The target is a DUF302 domain-containing protein from Cyanophyceae.

Target sequence: MSYEEWHSAKSGYKSVLENIPRLGHTYLAHMPWLIDQIIESKYALIFFPGRSHMNLFIQPTFELDIDEHYWIVIHPKASWFTLHYCYLDGEDIFTYDEYKVVLKEVKNLLLKLMERLEQWKLENLPI

Starting minibinder sequence: GLTLEEVEKQLPVTDNPERVFLFYVADVPDEVDLEKEVDEENGVTRYRATRDEVKELAEKGDKYARKLYKSLL

Predicted complex (target, then binder):
């Protein structure tokens, strides 16, 4: 179920890259590869993709609840990725841990953040 | 290729501005001065934002994202 959503997200990025060639000069070009790293991991069965504009959300459930959930956002920039580890800390304070990494670093960082999100999901959400 | 109008249809549209707000925090210019804490040892910067700050970020971020995508055509 979530596995099919990850393949659909990958296809969406490939379609955008085919139709807007100038985006191929940015880190957006690496998003299909990055989604493949998620697909090849256990996390494709644990998390769900979301998208707004060109940014990929990694969500603990099919629909994101910003009042209750932690989540990850991946922002492909011109020559780097910005990753956010996001949560609501208290009633009204949104917190984002921001990481800026280059292509060779992104897989390891993402795996670490997904491990952290999995632990949060196991402790806080029903199975 | 796609026309500008077709590109704009690919951009997400949501009635939930809080979801849009959270999408654009990293793309927002320095015009919104968020509380931050830098941890250079671990390569992370922690931002904190109230709901009102998130709403402001989302409005600015969505505007910039649409302008950016138009400029890429």
């Amino acid at each position: 179920m979530s596995y099919e959503e990850w393949h659909s997200a990958k296809s969406g990025y490939k379609s955008v890259l085919e139709n807007i060639p100038r985006l191929g000069h940015t880190y957006l070009a690496h998003m299909p590869w990055l989604i493949d790293q998620i697909i090849e991991s256990k996390y494709a069965l644990i998390f769900f993709p979301g998208r707004s504009h060109m940014n990929l959300f990694i969500q603990p459930t099919f629909e994101l609840d910003i009042d209750e959930h932690y989540w990850i956002v991946i922002h492909p920039k011109a020559s780097w990725f910005t990753l956010h580890y996001c949560y609501l800390d208290g009633e009204d304070i949104f917190t984002y841990d921001e990481y800026k990494v280059v292509l060779k670093e992104v897989k390891n960082l993402l795996l670490k953040l997904m491990e952290r999100l999995e632990q949060w999901k196991l402790e806080n959400l029903p199975i | 290729g796609l026309t500008l109008e077709e590109v704009e249809k690919q951009l997400p549209v949501t009635d939930n501005p809080e979801r849009v707000f959270l999408f654009y925090v990293a793309d927002v210019p320095d015009e919104v001065d968020l509380e931050k804490e830098v941890d250079e040892e671990n390569g992370v910067t922690r931002y904190r934002a109230t709901r009102d700050e998130v709403k402001e970020l989302a409005e600015k971020g969505d505007k910039y994202a649409r302008k950016l995508y138009k400029s890429l055509l």

All structures and outcomes here are computed predictions, with no experimental measurement behind them.

## Variant 1: R48I

R48I is expected to reduce affinity sharply relative to the starting design, which is the initial baseline. Arg48, in the binder's second strand, rests against target Ile93. Isoleucine might seem a natural partner for that hydrophobic side chain, yet the model finds no reliable bound arrangement. The original contact does not explain so large a loss.

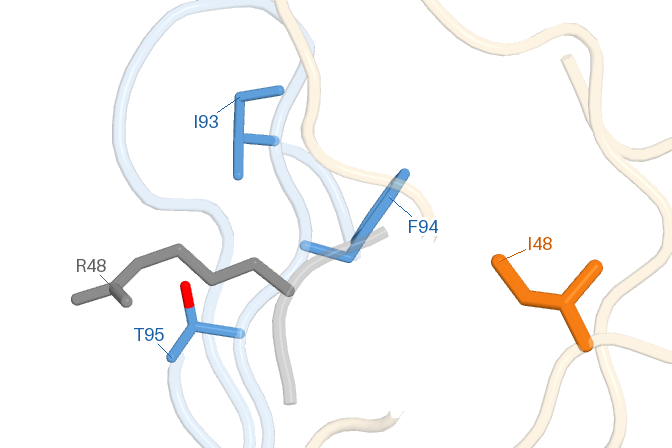
R48I overlaid on the baseline pose, with the old side chain in gray, the new one in orange and target Ile93, Phe94 and Thr95 in blue. Only one of the repeated predictions is pictured each time, with dashes for its possible hydrogen bonds; a bond that most other predictions lack is treated as absent in the text.

## Variant 2: T45Y

With T45Y, the design is far less likely to bind, by the model. Binder Thr45, also in the second strand, forms a main-chain hydrogen bond with target Glu98, whereas the variant cannot be placed with confidence. Tyrosine has the same backbone groups, so its bulk may be what disturbs the strand pairing.

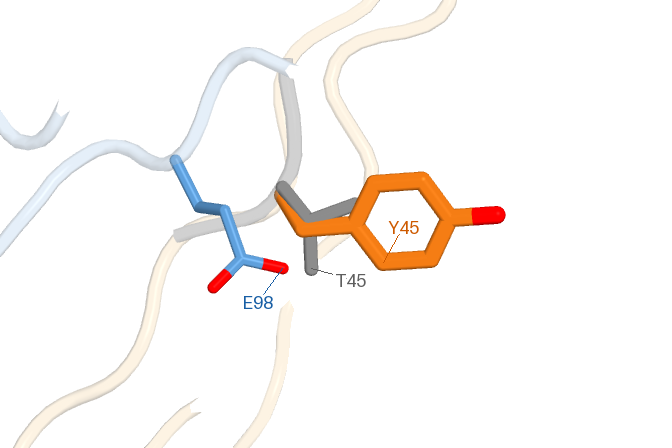
T45Y beside target Glu98.

## Variant 3: E18K

The E18K variant is expected to be a much weaker binder. Glu18, in the binder's second helix, only grazes target Ile66, but with lysine no dependable complex emerges. Charge reversal could affect the binder's own structure; the target contacts offer no clear cause.

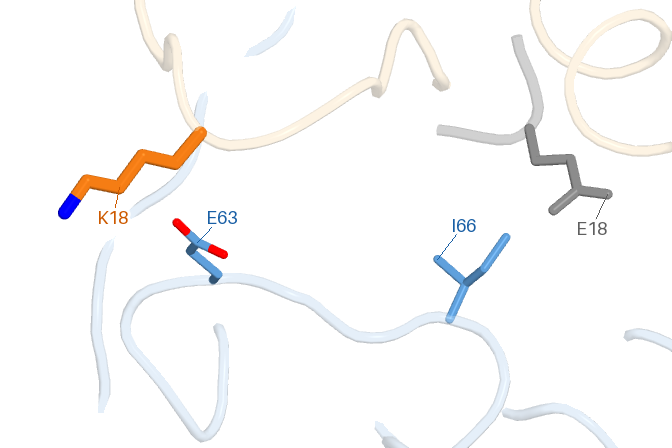
E18K overlaid on the baseline pose, near target Glu63 and Ile66.

## Variant 4: R51Y

R51Y makes the modelled interaction much weaker. From the binder's third helix, Arg51 forms salt bridges with target Asp67 and Asp92, shares a backbone hydrogen bond with Asp92 and lies against Phe94. With tyrosine, the binding geometry becomes uncertain. A neutral ring probably cannot replace a positive charge between two carboxylates.

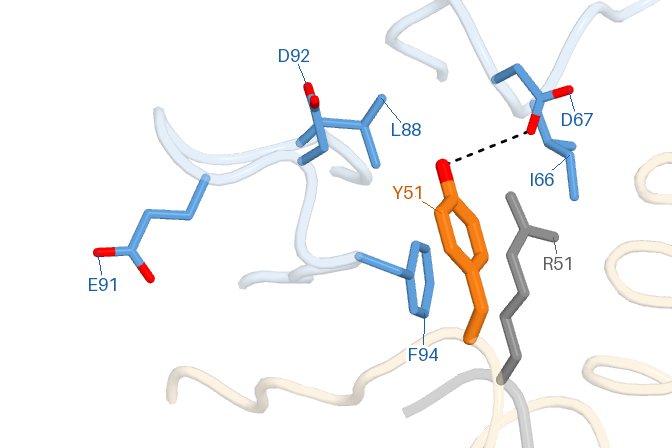
R51Y with target Asp67, Asp92, Phe94 and their neighbours.

## Variant 5: Y47H

Y47H leaves predicted affinity about the same and is not carried forward. Binder Tyr47, in the second strand, pairs its backbone with target Tyr96 and leans on Tyr96 and Glu98. Histidine preserves all of this and adds a hydrogen bond to Glu98, while binder Phe23 reaches target Asn55 and binder Arg46 bonds to target Tyr87. Either ring appears adequate, and the extra contacts bring no clear benefit.

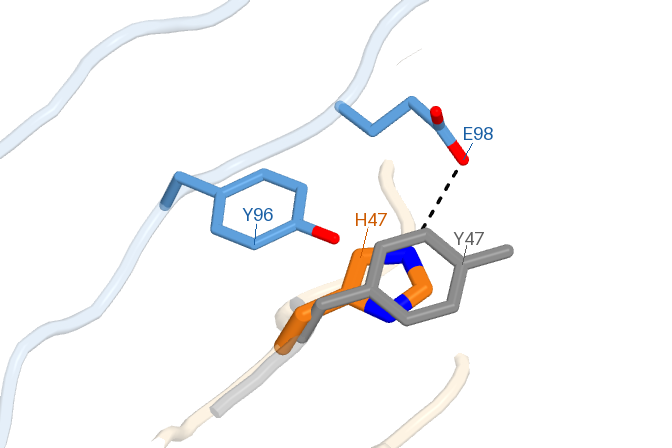
Y47H alongside target Tyr96 and Glu98.

## Variant 6: R51N

A large drop in affinity is expected from R51N. Asparagine is polar, but short and uncharged, a poor substitute in the salt bridges from binder Arg51 to target Asp67 and Asp92. As with tyrosine, no convincing complex results, suggesting that this helix position needs arginine's charge and reach.

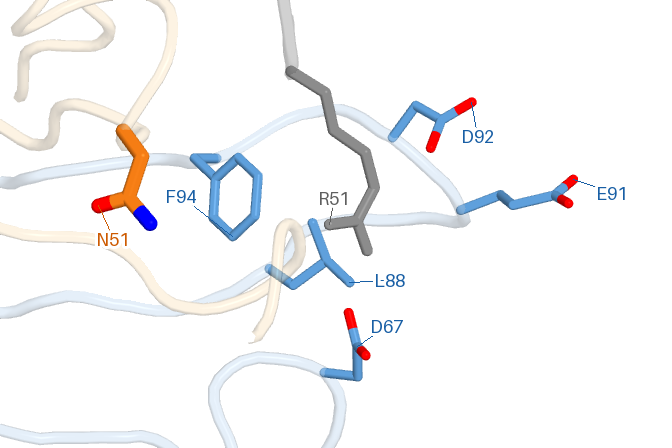
R51N overlaid on the baseline pose, with target Asp67, Asp92 and Phe94.

## Variant 7: T45R

The modelled interaction gets far weaker with T45R. The baseline pairs the backbone of binder Thr45 with target Glu98, but the variant has no well-defined placement. Two chemically different large residues now give the same result, which points to a preference for compact, β-branched threonine in this strand.

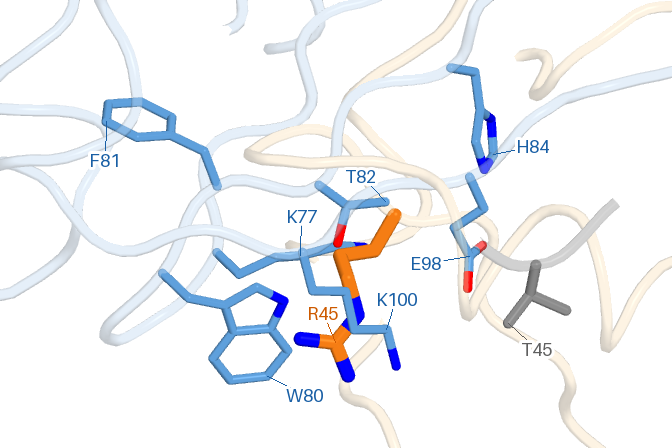
T45R overlaid on the baseline pose, among target residues including Lys77, Glu98 and Lys100.

## Variant 8: R46P

R46P is expected to reduce affinity greatly. Binder Arg46 touches target Thr95 and forms a salt bridge with Asp97, although it also sits near the target's positively charged Arg116. Proline removes that possible repulsion, but also the salt bridge, and its ring fits poorly in a regular strand. These costs may explain why the model no longer settles on a complex.

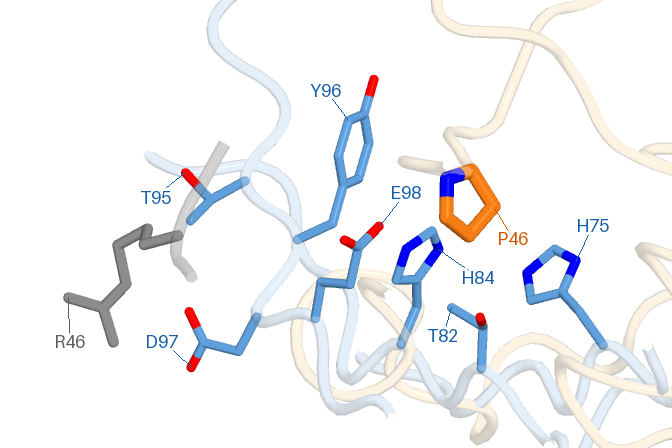
R46P overlaid on the baseline pose, with target residues including Thr95, Tyr96 and Asp97.

## Variant 9: L34A

By the model, L34A makes binding much less likely. Leu34, in a binder loop, makes only marginal contact with target Tyr96, yet trimming it to alanine leaves the docking uncertain. That contact hardly accounts for the effect; leucine may also support the binder's fold.

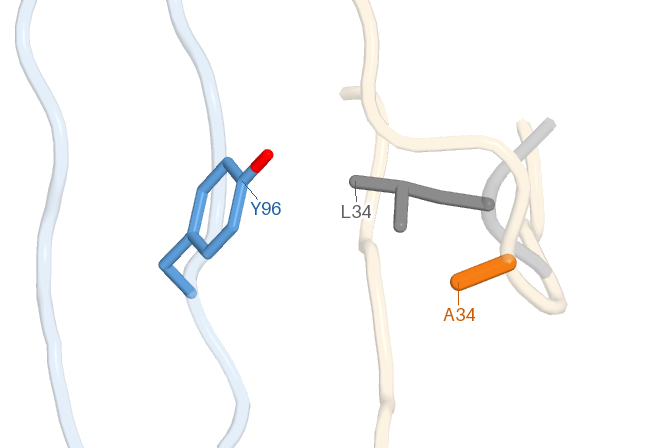
L34A near target Tyr96.

## Variant 10: D62Y

The modelled interaction is essentially unchanged in strength by D62Y, so the starting design remains the baseline. Asp62, in the binder's third helix, hydrogen-bonds to target His53. Tyrosine merely brushes that histidine, and the binder shifts position. The original hydrogen bond seems dispensable.

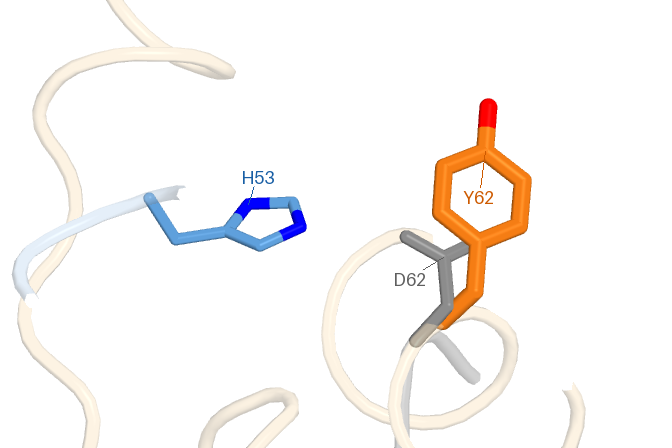
D62Y beside target His53.

## Variant 11: P12N

P12N is expected to enhance affinity and becomes the baseline. Pro12, in the loop after the binder's first helix, scarcely reaches target Arg51. Asparagine lies against that residue and hydrogen-bonds to its backbone.

The binder also repositions: its Gln10 backbone bonds to target Arg51, its Leu11 makes a main-chain hydrogen bond with target His53, and its Val13 meets the same histidine. Releasing proline's constraint plausibly lets the loop fit this stretch of the target more closely.

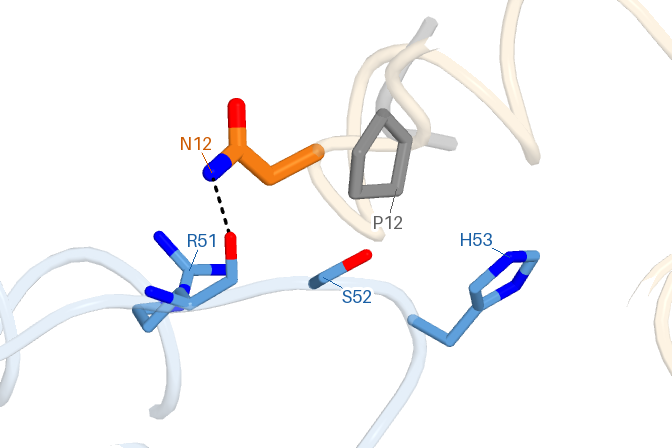
P12N with target Arg51, Ser52 and His53.

## Variant 12: D62K

Adding D62K is expected to give a much stronger binder, and P12N/D62K becomes the baseline. Lysine gives up aspartate's hydrogen bond to target His53 and has no persistent target partner. Elsewhere, binder Leu11 gains contact with target Met54, binder Glu18 with target Ile66, and the binder's Thr14 backbone bonds to target His53. The hydrogen bond from binder Asn12 to target Arg51 disappears, as do contacts from binder Arg51 and Val54 to target Phe94 and Tyr96, respectively.

The benefit therefore looks indirect, perhaps arising from altered charge balance or helix stability. Tyrosine also removed the acid, without benefit, though that was in the absence of P12N.

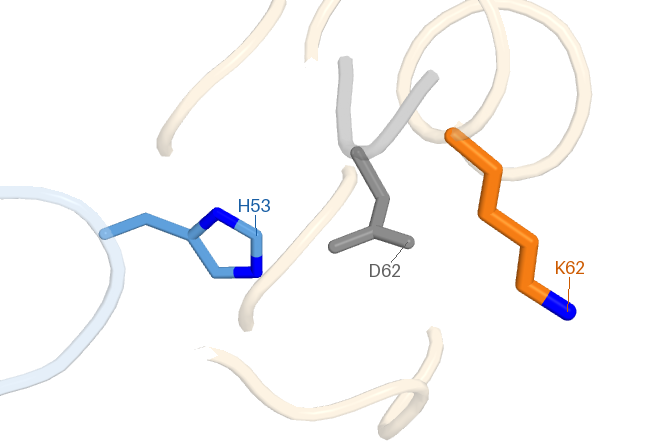
D62K shown with target His53.

## Variant 13: N12G

Against the new baseline, N12G is expected to reduce affinity substantially. Binder Asn12 still rests on target Arg51, whereas glycine makes no lasting contact. Hydrogen bonds from binder Thr14 and Tyr69 to target His53 also vanish. Simply avoiding proline seems insufficient: the loop may need a side chain here, or glycine may leave it too flexible.

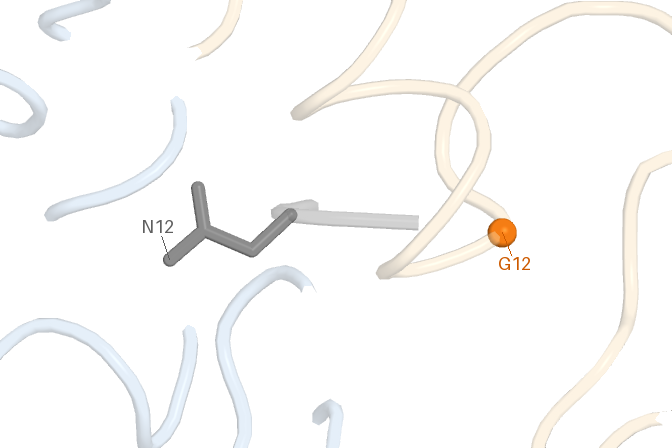
N12G with the earlier binder overlaid on the new pose, and no target residue near enough to draw.

## Variant 14: A49M

The A49M variant is far less likely to bind, by the model. Ala49, in the binder's second strand, pairs its backbone with target Phe94. Methionine keeps that bond and adds packing against target Phe94 and Tyr96, while binder Leu22 reaches target Cys86. However, binder Thr14 loses its bond to target His53, and target His75 loses packing from binder Phe23 and a hydrogen bond from binder Asp27. The larger side chain may improve local packing at the expense of the wider fit.

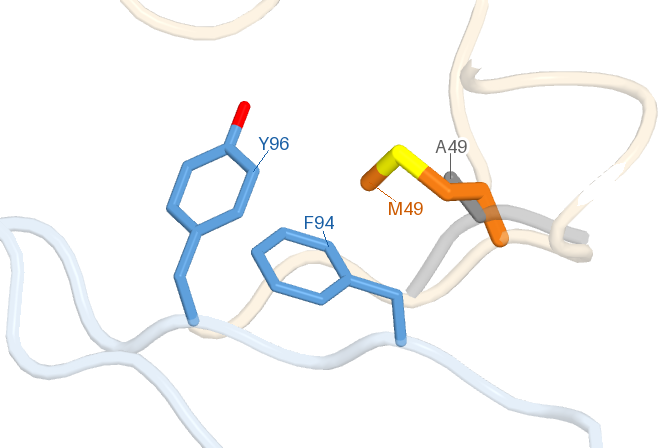
A49M against target Phe94 and Tyr96.

## Variant 15: A26E

With A26E, the modelled interaction gets weaker. Ala26, in the binder's second helix, sits against target His75. Glutamate retains this contact and adds a salt bridge to target Lys77 and a hydrogen bond to Thr82, but approaches the target's negatively charged Glu98.

Binder Asn12 regains its bond to target Arg51, and binder Leu22 replaces Val25 against target Tyr96. Meanwhile, binder Thr14 and Phe23 lose their links to target His53 and His75, respectively. Repulsion and rearrangement probably outweigh the new bonds.

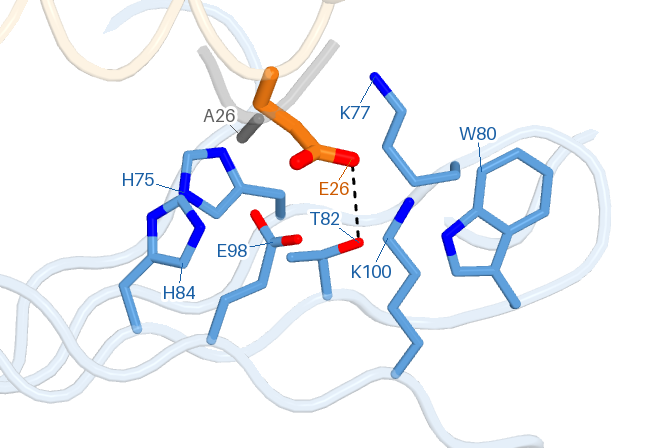
A26E among target residues including His75, Lys77, Thr82 and Glu98.

## Variant 16: R19M

R19M is expected to leave affinity roughly unchanged, and the baseline stays. Arg19, in the binder's second helix, lies across target Ser52 and Phe57 and hydrogen-bonds to Gln59. Methionine preserves the packing without that bond, and the main-chain bond between binder Arg51 and target Asp92 is also lost. Arginine's long nonpolar stem seems to matter more here than its charged tip.

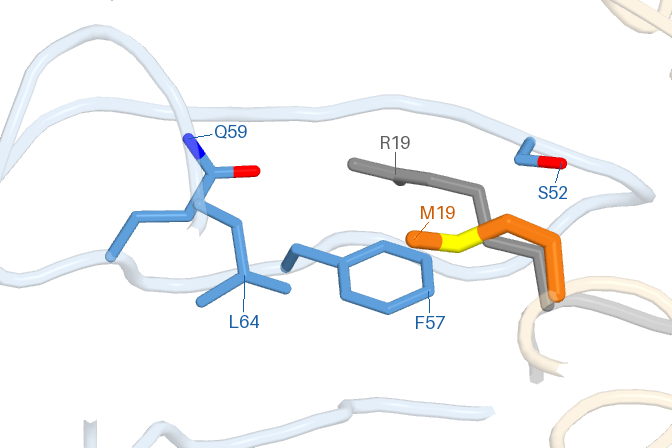
R19M with target Ser52, Phe57, Gln59 and Leu64.

## The resulting design

The best design overall is P12N/D62K. It is expected to be a much stronger binder than the start, and its interface is predicted with confidence.

Final sequence: GLTLEEVEKQLNVTDNPERVFLFYVADVPDEVDLEKEVDEENGVTRYRATRDEVKELAEKGKKYARKLYKSLL

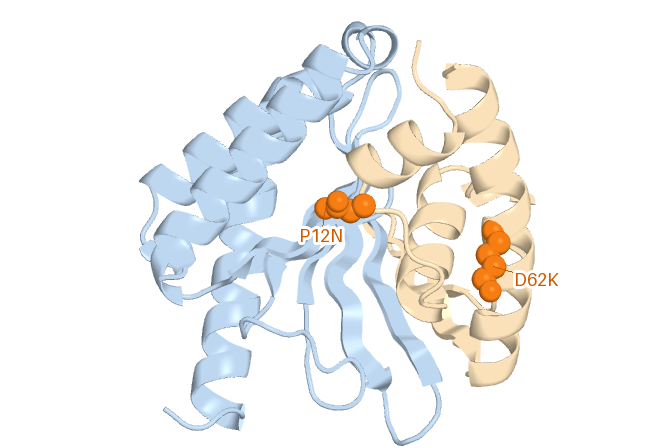
The whole final complex, with the target in pale blue, the binder in pale orange and the P12N/D62K side chains as orange spheres.

## What the predictions favor

The predictions favor a binder strand whose positions 45, 47 and 49 pair with the backbone of target Glu98, Tyr96 and Phe94. Compact residues suit 45 and 49, while 47 accepts tyrosine or histidine. Binder Arg51 supplies a long, positive side chain for target Asp67 and Asp92, as binder Arg46 does for target Asp97.

In the modelled complex, binder Phe21, Leu22 and Val25 cover an aromatic target surface formed by Phe57, Trp71, Phe94 and Tyr96, although these binder positions were not varied. On the same helix, position 19 accepts arginine or methionine, and 26 favors alanine over glutamate. Asparagine at binder position 12 and lysine at 62 are preferred, apparently helping the binder's first loop settle along target Arg51 to Met54.

The predictions argue against bulk at binder positions 45 and 49, proline at 46, glycine at 12, neutral replacements at 51 and an acid near target Glu98. They also favor keeping binder Glu18, Leu34 and Arg48, whose modest contacts understate their sensitivity to the mutations tried. New local contacts appear worthwhile only when the rest of the interface still fits.